The starting design is an 80-residue minibinder that rests its third and fourth helices, and the loop between them, against the molybdenum cofactor biosynthesis protein MoaE from Prochlorococcus. All structures and binding outcomes here are computed predictions, not measurements.

The target: MDNLRIKFRILEETFNPYKEFELWEKVNKNSANSLFIGRVRPFDQFGNDLKKLEIVHYKGMTENYIKRYLMKISEKQDDLCIFLLHRIGFIYPNEPIILIAVSANHRGIANKYLQEILEFTKYKVPFWKKEWTLKGSSWVKKNTELGFKL

The starting binder: SGKSLLEVVEDAVKEVKELGKPIDKVIKDLEKYLKEGKKTSPEAKEYVEEFIKQVKKHKDAPQEQKNKPLELVKEIIENN

On binder helix 3, Glu50, Phe51 and Gln54 gather around target Tyr58. The binder's loop lies against target Trp128 and Trp139, and helix 4 runs over a largely nonpolar patch formed by target Pro126, Met61 and Tyr65. Each new design is built on and compared with the working design, the best one so far.

## Design 1: F51L + K68W

Binder Phe51 leans on target Tyr58, while binder Lys68 touches target Lys124 and hydrogen bonds to the Tyr123 backbone. Is F51L + K68W expected to increase affinity?

No, little change is expected, so the starting design stays. Leu51 only grazes Tyr58, and Trp68 gives up the hydrogen bond while lying against target Lys124 and Pro126. Gains and losses may cancel.

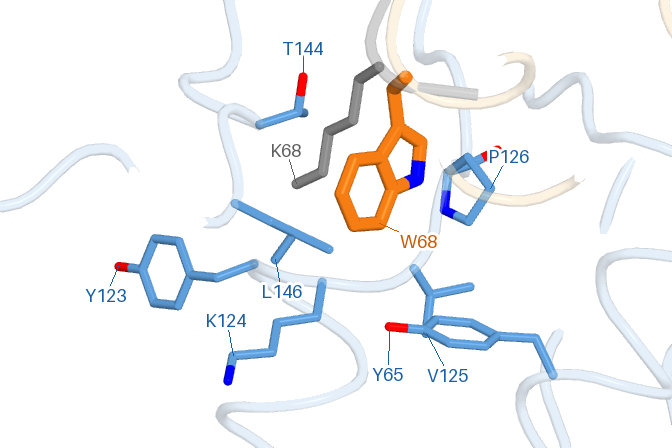
K68W near target Tyr123, Lys124 and Pro126, with the old side chain gray, the new one orange and target residues blue. Only one of the repeated predictions is pictured each time, with dashes for its possible hydrogen bonds; the text goes by what most predictions agree on, which may be fewer bonds.

## Design 2: Q54L + P69H

Binder Gln54 touches target Tyr58, and binder Pro69 sits among target Tyr58, Pro126 and Trp128. Does Q54L + P69H give tighter, looser or the same predicted binding?

About the same, and neither substitution is kept. Leu54 reaches Trp128, and His69 hydrogen bonds to target Tyr58, Trp128 and the Phe127 backbone. However, helix 3 loses contacts with target Lys59 and Gly60, which may offset the new bonds.

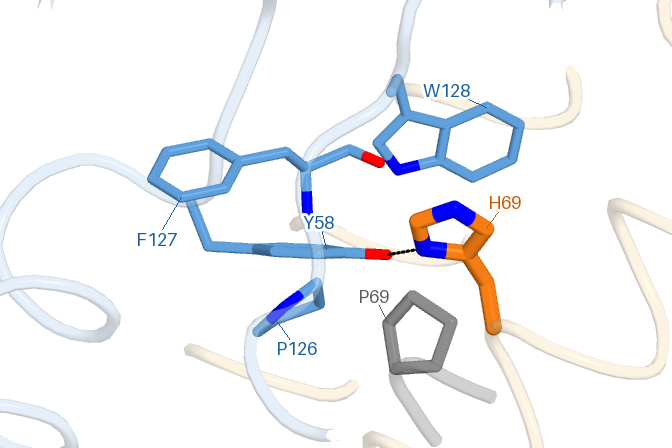
P69H beside target Tyr58, Pro126, Phe127 and Trp128.

## Design 3: K68L + L72V

Binder Lys68 meets target Tyr123 and Lys124, and binder Leu72 covers target Met61, Tyr65 and Pro126. What is the predicted verdict on K68L + L72V?

Beneficial, and this becomes the working design. Leu68 loses the Tyr123 hydrogen bond but rests on Lys124 and Pro126, while Val72 keeps the same partners with less bulk. Removing a positive charge beside a target lysine may help, though either substitution could be responsible.

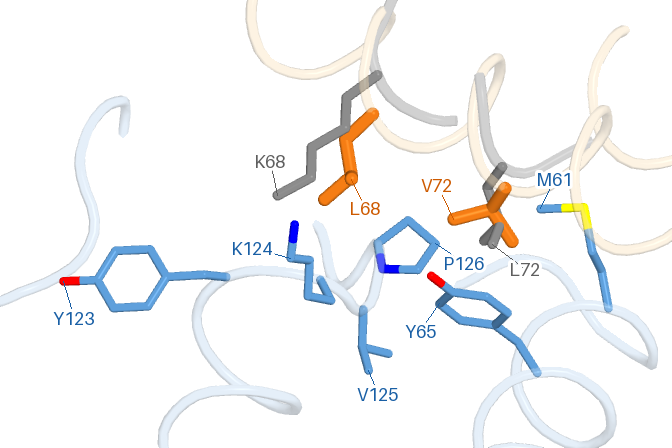
K68L + L72V facing target Met61, Tyr65, Lys124 and Pro126.

## Design 4: P62L + V73S

Binder Pro62 lies against target Trp139 and Lys141, and binder Val73 against target Met61. Is P62L + V73S expected to increase affinity?

No, a large decrease is expected, and the pair is dropped. The binder can no longer be placed reliably, so there are no new contacts to read. Losing proline may loosen the loop, and a small polar serine is probably a poor partner for methionine.

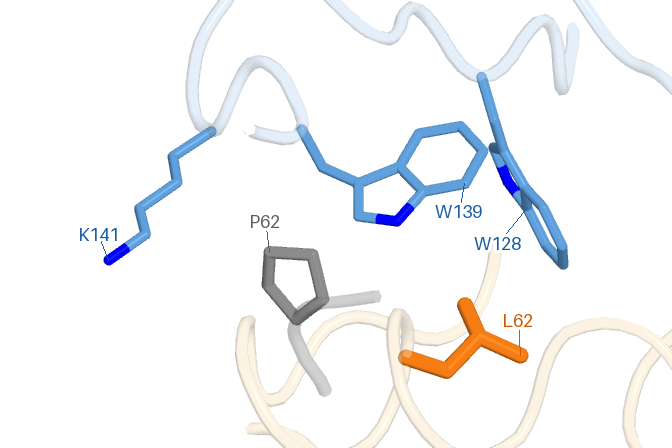
P62L near target Trp128, Trp139 and Lys141.

## Design 5: F51Y + V72W

Binder Phe51 contacts target Tyr58, and binder Val72 sits among target Met61, Tyr65 and Pro126. Is binding modelled as tighter, looser or the same with F51Y + V72W?

Looser, so the working design stands. Tyr51 still meets Tyr58, but Trp72 leaves Met61 and Tyr65 and lies on target Val125 and Pro126. Binder Tyr47 and Ala61 also lose contacts, suggesting that tryptophan is too large for valine's place.

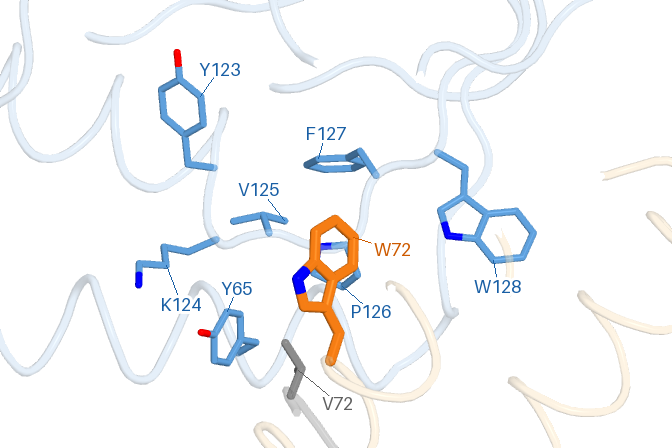
V72W with target Tyr65, Val125 and Pro126.

## Design 6: E50D + L68F

Binder Glu50 lies along target Tyr58 and Lys59, hydrogen bonding to the latter's backbone, and binder Leu68 touches target Lys124 and Pro126. The verdict on E50D + L68F?

Predicted to be detrimental, so both are set aside. Phe68 keeps leucine's partners, but Asp50 hardly reaches the target and loses the hydrogen bond. Aspartate has glutamate's charge on a chain one carbon shorter, so lost reach is a plausible cause.

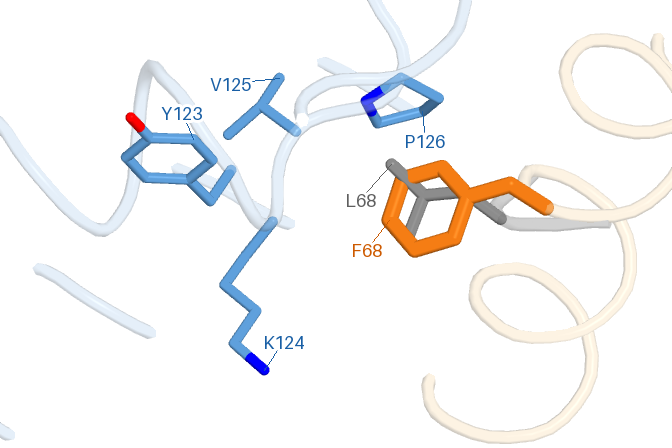
L68F alongside target Lys124 and Pro126.

## Design 7: F51Y + V72M

Binder Phe51 rests on target Tyr58, and binder Val72 on target Met61, Tyr65 and Pro126. Should we expect higher affinity from F51Y + V72M?

No, a decrease is expected, and the working design is unchanged. Tyr51 keeps its partner, and Met72 adds Tyr58 to valine's contacts. But binder Tyr47 loses target Gly60 and Asn64, and binder Glu50 loses its hydrogen bond. Either larger side chain could be nudging helix 3 aside.

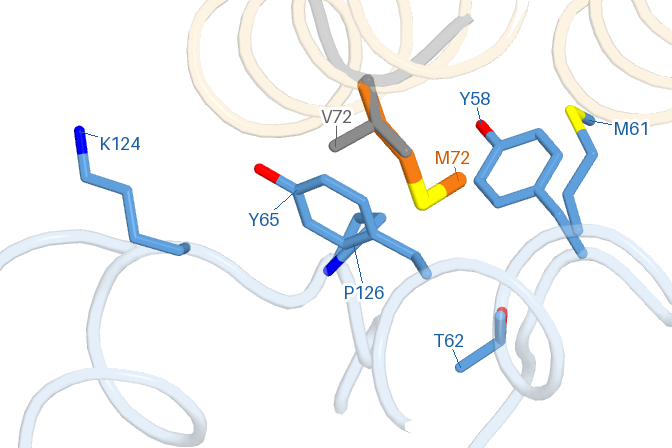
V72M among target Tyr58, Met61, Tyr65 and Pro126.

## Design 8: F51Y + V72T

Binder Phe51, next to target Tyr58, again gains a hydroxyl, while binder Val72 on the nonpolar patch becomes the similarly shaped threonine. Does F51Y + V72T predict tighter, looser or the same binding?

Looser, and neither is kept. Both residues retain their partners, and binder Pro62 loses target Lys141, so the contacts explain little. Burying a hydroxyl may be costly. Since designs 5, 7 and 8 share F51Y, none isolates the effect of position 72.

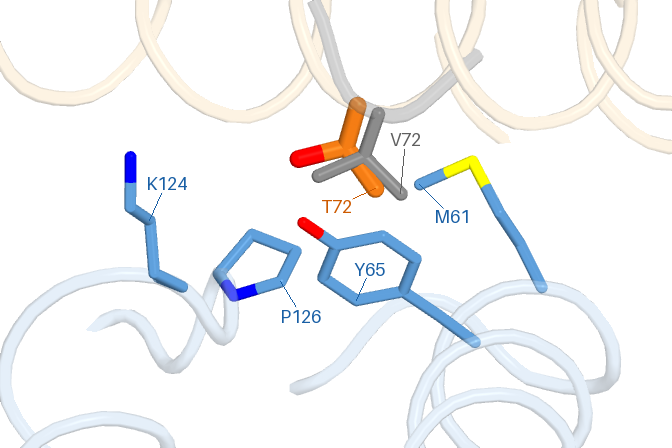
V72T beside target Met61, Tyr65 and Pro126.

## Design 9: Q65H + V73L

Binder Gln65 hydrogen bonds to the backbone of target Val140 and, through its own backbone, to target Trp128. Binder Val73 touches target Met61. What is the computed verdict on Q65H + V73L?

Beneficial, and both join the working design. His65 preserves those bonds and also packs against Trp128, while Leu73 stays on Met61. The ring contact, a fuller fit against methionine, or both may account for the gain.

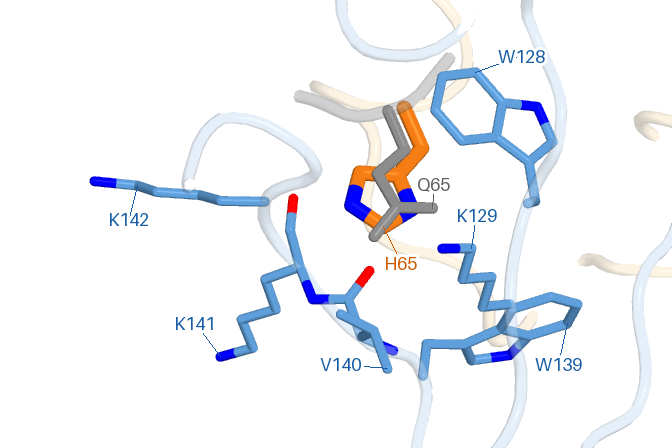
Q65H with target Trp128, Trp139 and Val140.

## Design 10: L68W + L73M

Binder Leu68 now touches target Lys124, Pro126 and Trp128, and binder Leu73 meets target Met61. Is L68W + L73M expected to raise affinity?

No, it is expected to stay about level, so the leucines remain. Trp68 hydrogen bonds to the Lys124 backbone and extends to target Val125 and Lys142, while Met73 keeps Met61. Position 68 loses Trp128, though, and binder Phe51 loses target Tyr58, perhaps evening the balance.

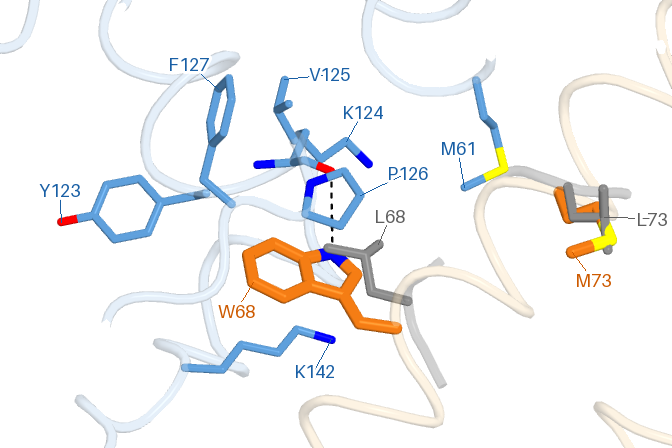
L68W + L73M near target Met61, Lys124, Pro126 and Lys142.

## Design 11: F51V + L73D

Binder Phe51 and Leu73 lie against target Tyr58 and Met61, respectively. Is predicted binding tighter, looser or the same with F51V + L73D?

Far looser, and the pair is discarded. No dependable bound arrangement emerges. Aspartate would put a charge against nonpolar methionine, and valine may be too short to reach Tyr58.

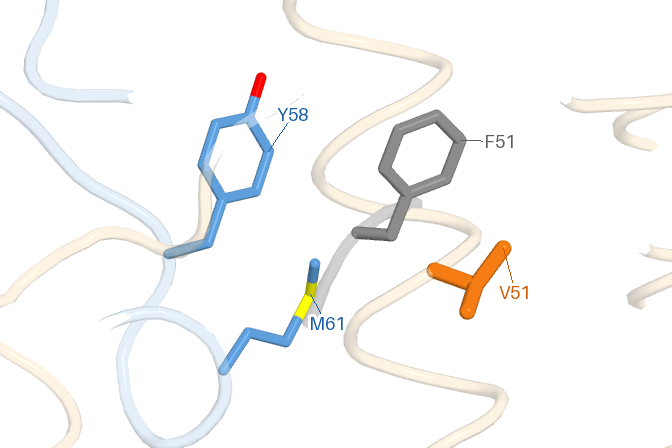
F51V laid onto the earlier design's pose, with target Tyr58 and Met61.

## Design 12: E50K + L73H

Binder Glu50 hydrogen bonds to the backbone of target Lys59, and binder Leu73 covers target Met61. The verdict on E50K + L73H?

Strongly detrimental in the prediction, so neither carries forward. The binder's placement is again uncertain, leaving only chemistry to go on. Lysine's charged side chain cannot accept a hydrogen bond and may repel Lys59, while histidine brings polarity to a greasy contact.

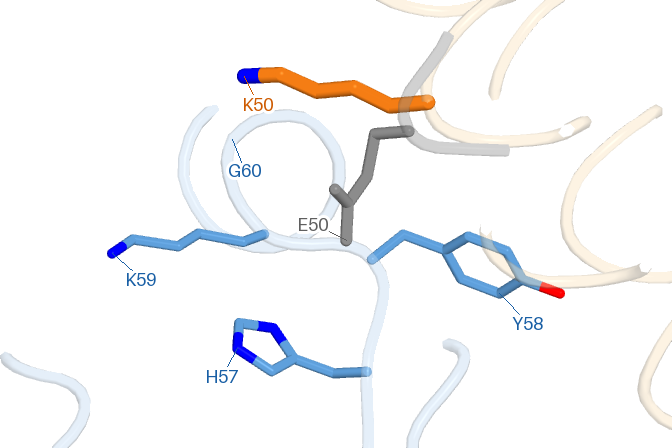
E50K beside target Tyr58, Lys59 and Gly60.

## Design 13: Q54N + H65Q

Binder Gln54 touches target Tyr58, and binder His65 engages target Trp128 and Val140. Is Q54N + H65Q expected to increase affinity?

No, a large decrease is expected, and the working design holds. Asn54 still meets Tyr58. Gln65 keeps its hydrogen bonds but no longer packs against Trp128, and binder Glu50 loses its bond to target Lys59. These losses may contribute, though they seem modest for so large a drop.

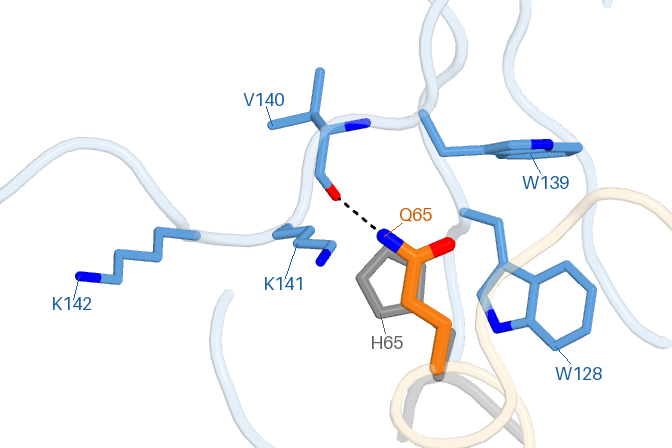
H65Q near target Trp128, Trp139 and Val140.

## Design 14: Q54W + H65M

The same binder residues change here: Gln54 beside target Tyr58, and His65 beside target Trp128 and Val140. Does Q54W + H65M give tighter, looser or the same modelled binding?

Much looser, so both are dropped. Trp54 adds contacts with target His57 and Trp128, and Met65 lies on target Trp128 and Trp139 without bonding to Val140. Contacts shift along helix 3, where binder Glu50 loses Tyr58 and its hydrogen bond. The bulky tryptophan may force the helix into a poorer fit.

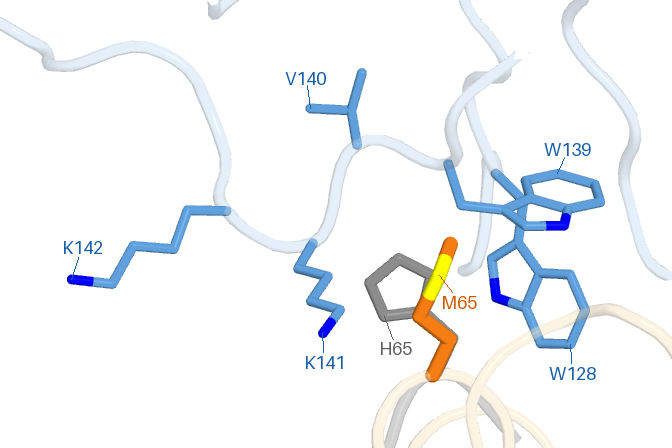
H65M alongside target Trp128, Trp139 and Val140.

## Design 15: H65L + L73V

Binder His65 rests on target Trp128 and bonds to target Val140, while binder Leu73 touches target Met61. What is the predicted verdict on H65L + L73V?

Neutral, leaving the working design as it is. Val73 keeps Met61. Leu65 loses the Val140 bond but retains its backbone bond to Trp128 and covers target Trp128 and Trp139. The Val140 bond therefore looks dispensable, which hints that position 54 contributed to the drop in design 14.

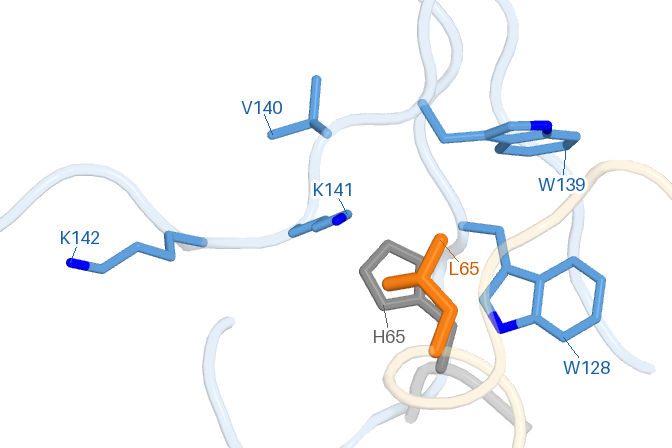
H65L with target Trp128, Trp139 and Val140.

## Design 16: P69A + I76V

Binder Pro69 contacts target Tyr58, Pro126 and Trp128, and binder Ile76 contacts target Met61, Asn64 and Tyr65. Is P69A + I76V expected to increase affinity?

Yes, an increase is expected, and both enter the working design. Ala69 touches only Tyr58, while Val76 keeps isoleucine's partners. The backbones of binder Val76 and Asn79 now hydrogen bond to target Arg68, although binder Glu75 loses a bond to target Tyr65. Alanine's preference for helices or valine's smaller size may let helix 4 settle better.

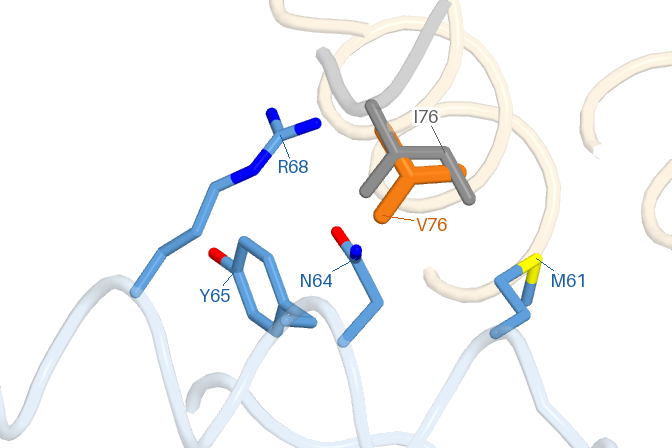
I76V facing target Met61, Asn64, Tyr65 and Arg68.

## Design 17: V16A + K17E

Binder Val16 and Lys17 sit on helix 1 and make no lasting contact with the target. Is predicted binding tighter, looser or the same with V16A + K17E?

About the same, and the pair is not kept. Ala16 and Glu17 do not engage the target either, which probably explains why even a charge reversal matters so little.

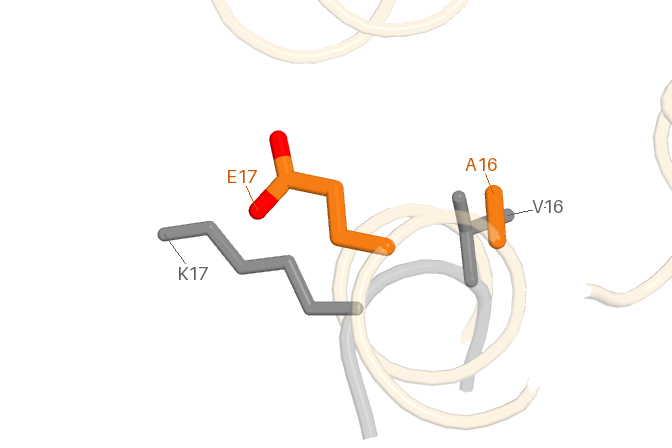
V16A + K17E, with no target residue close enough to draw.

## The resulting binder

The best overall is design 16, which carries Q65H + K68L + P69A + L72V + V73L + I76V. It is predicted to bind far better than the starting design, and its interface is modelled with confidence.

Its sequence: SGKSLLEVVEDAVKEVKELGKPIDKVIKDLEKYLKEGKKTSPEAKEYVEEFIKQVKKHKDAPQEHKNLALEVLKEVIENN

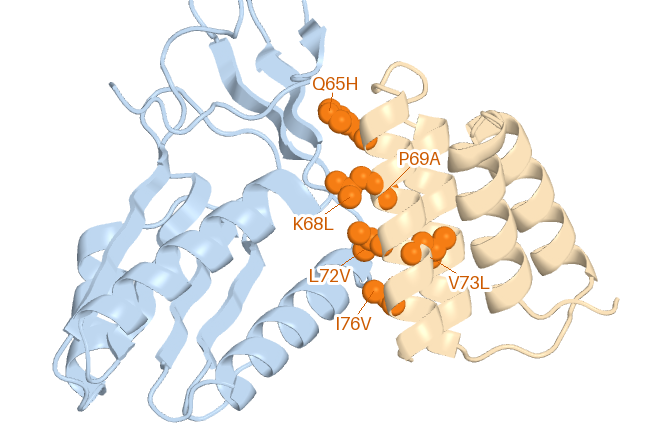
The whole final complex, with the target pale blue, the binder pale orange and side chains that differ from the start as orange spheres.

## What this target wants

Substitutions come in pairs here, so preferences at single positions are inferences. Over target Met61, Tyr65 and Pro126, the predictions favor modest nonpolar side chains on helix 4: binder Leu68, Ala69, Val72, Leu73 and Val76. The end of that helix offers its backbone to target Arg68. Binder position 73 also accommodates valine or methionine, whereas every design with a polar or charged residue there fares far worse.

Around target Tyr58 and Lys59, the predictions favor keeping binder Glu50 for its reach and hydrogen bond, along with Phe51 and Gln54. At target Trp128 and Trp139, they favor the original binder loop, including Pro62, and a side chain at binder position 65 that can lie against tryptophan, such as histidine or leucine.

The predictions argue against shortening Glu50 or reversing its charge, tyrosine at 51, asparagine or tryptophan at 54, and bulk or polarity at 72. Aromatic rings at 68 bring no evident gain. Above all, they favor side chains that fit their own spot without costing contacts elsewhere along the interface.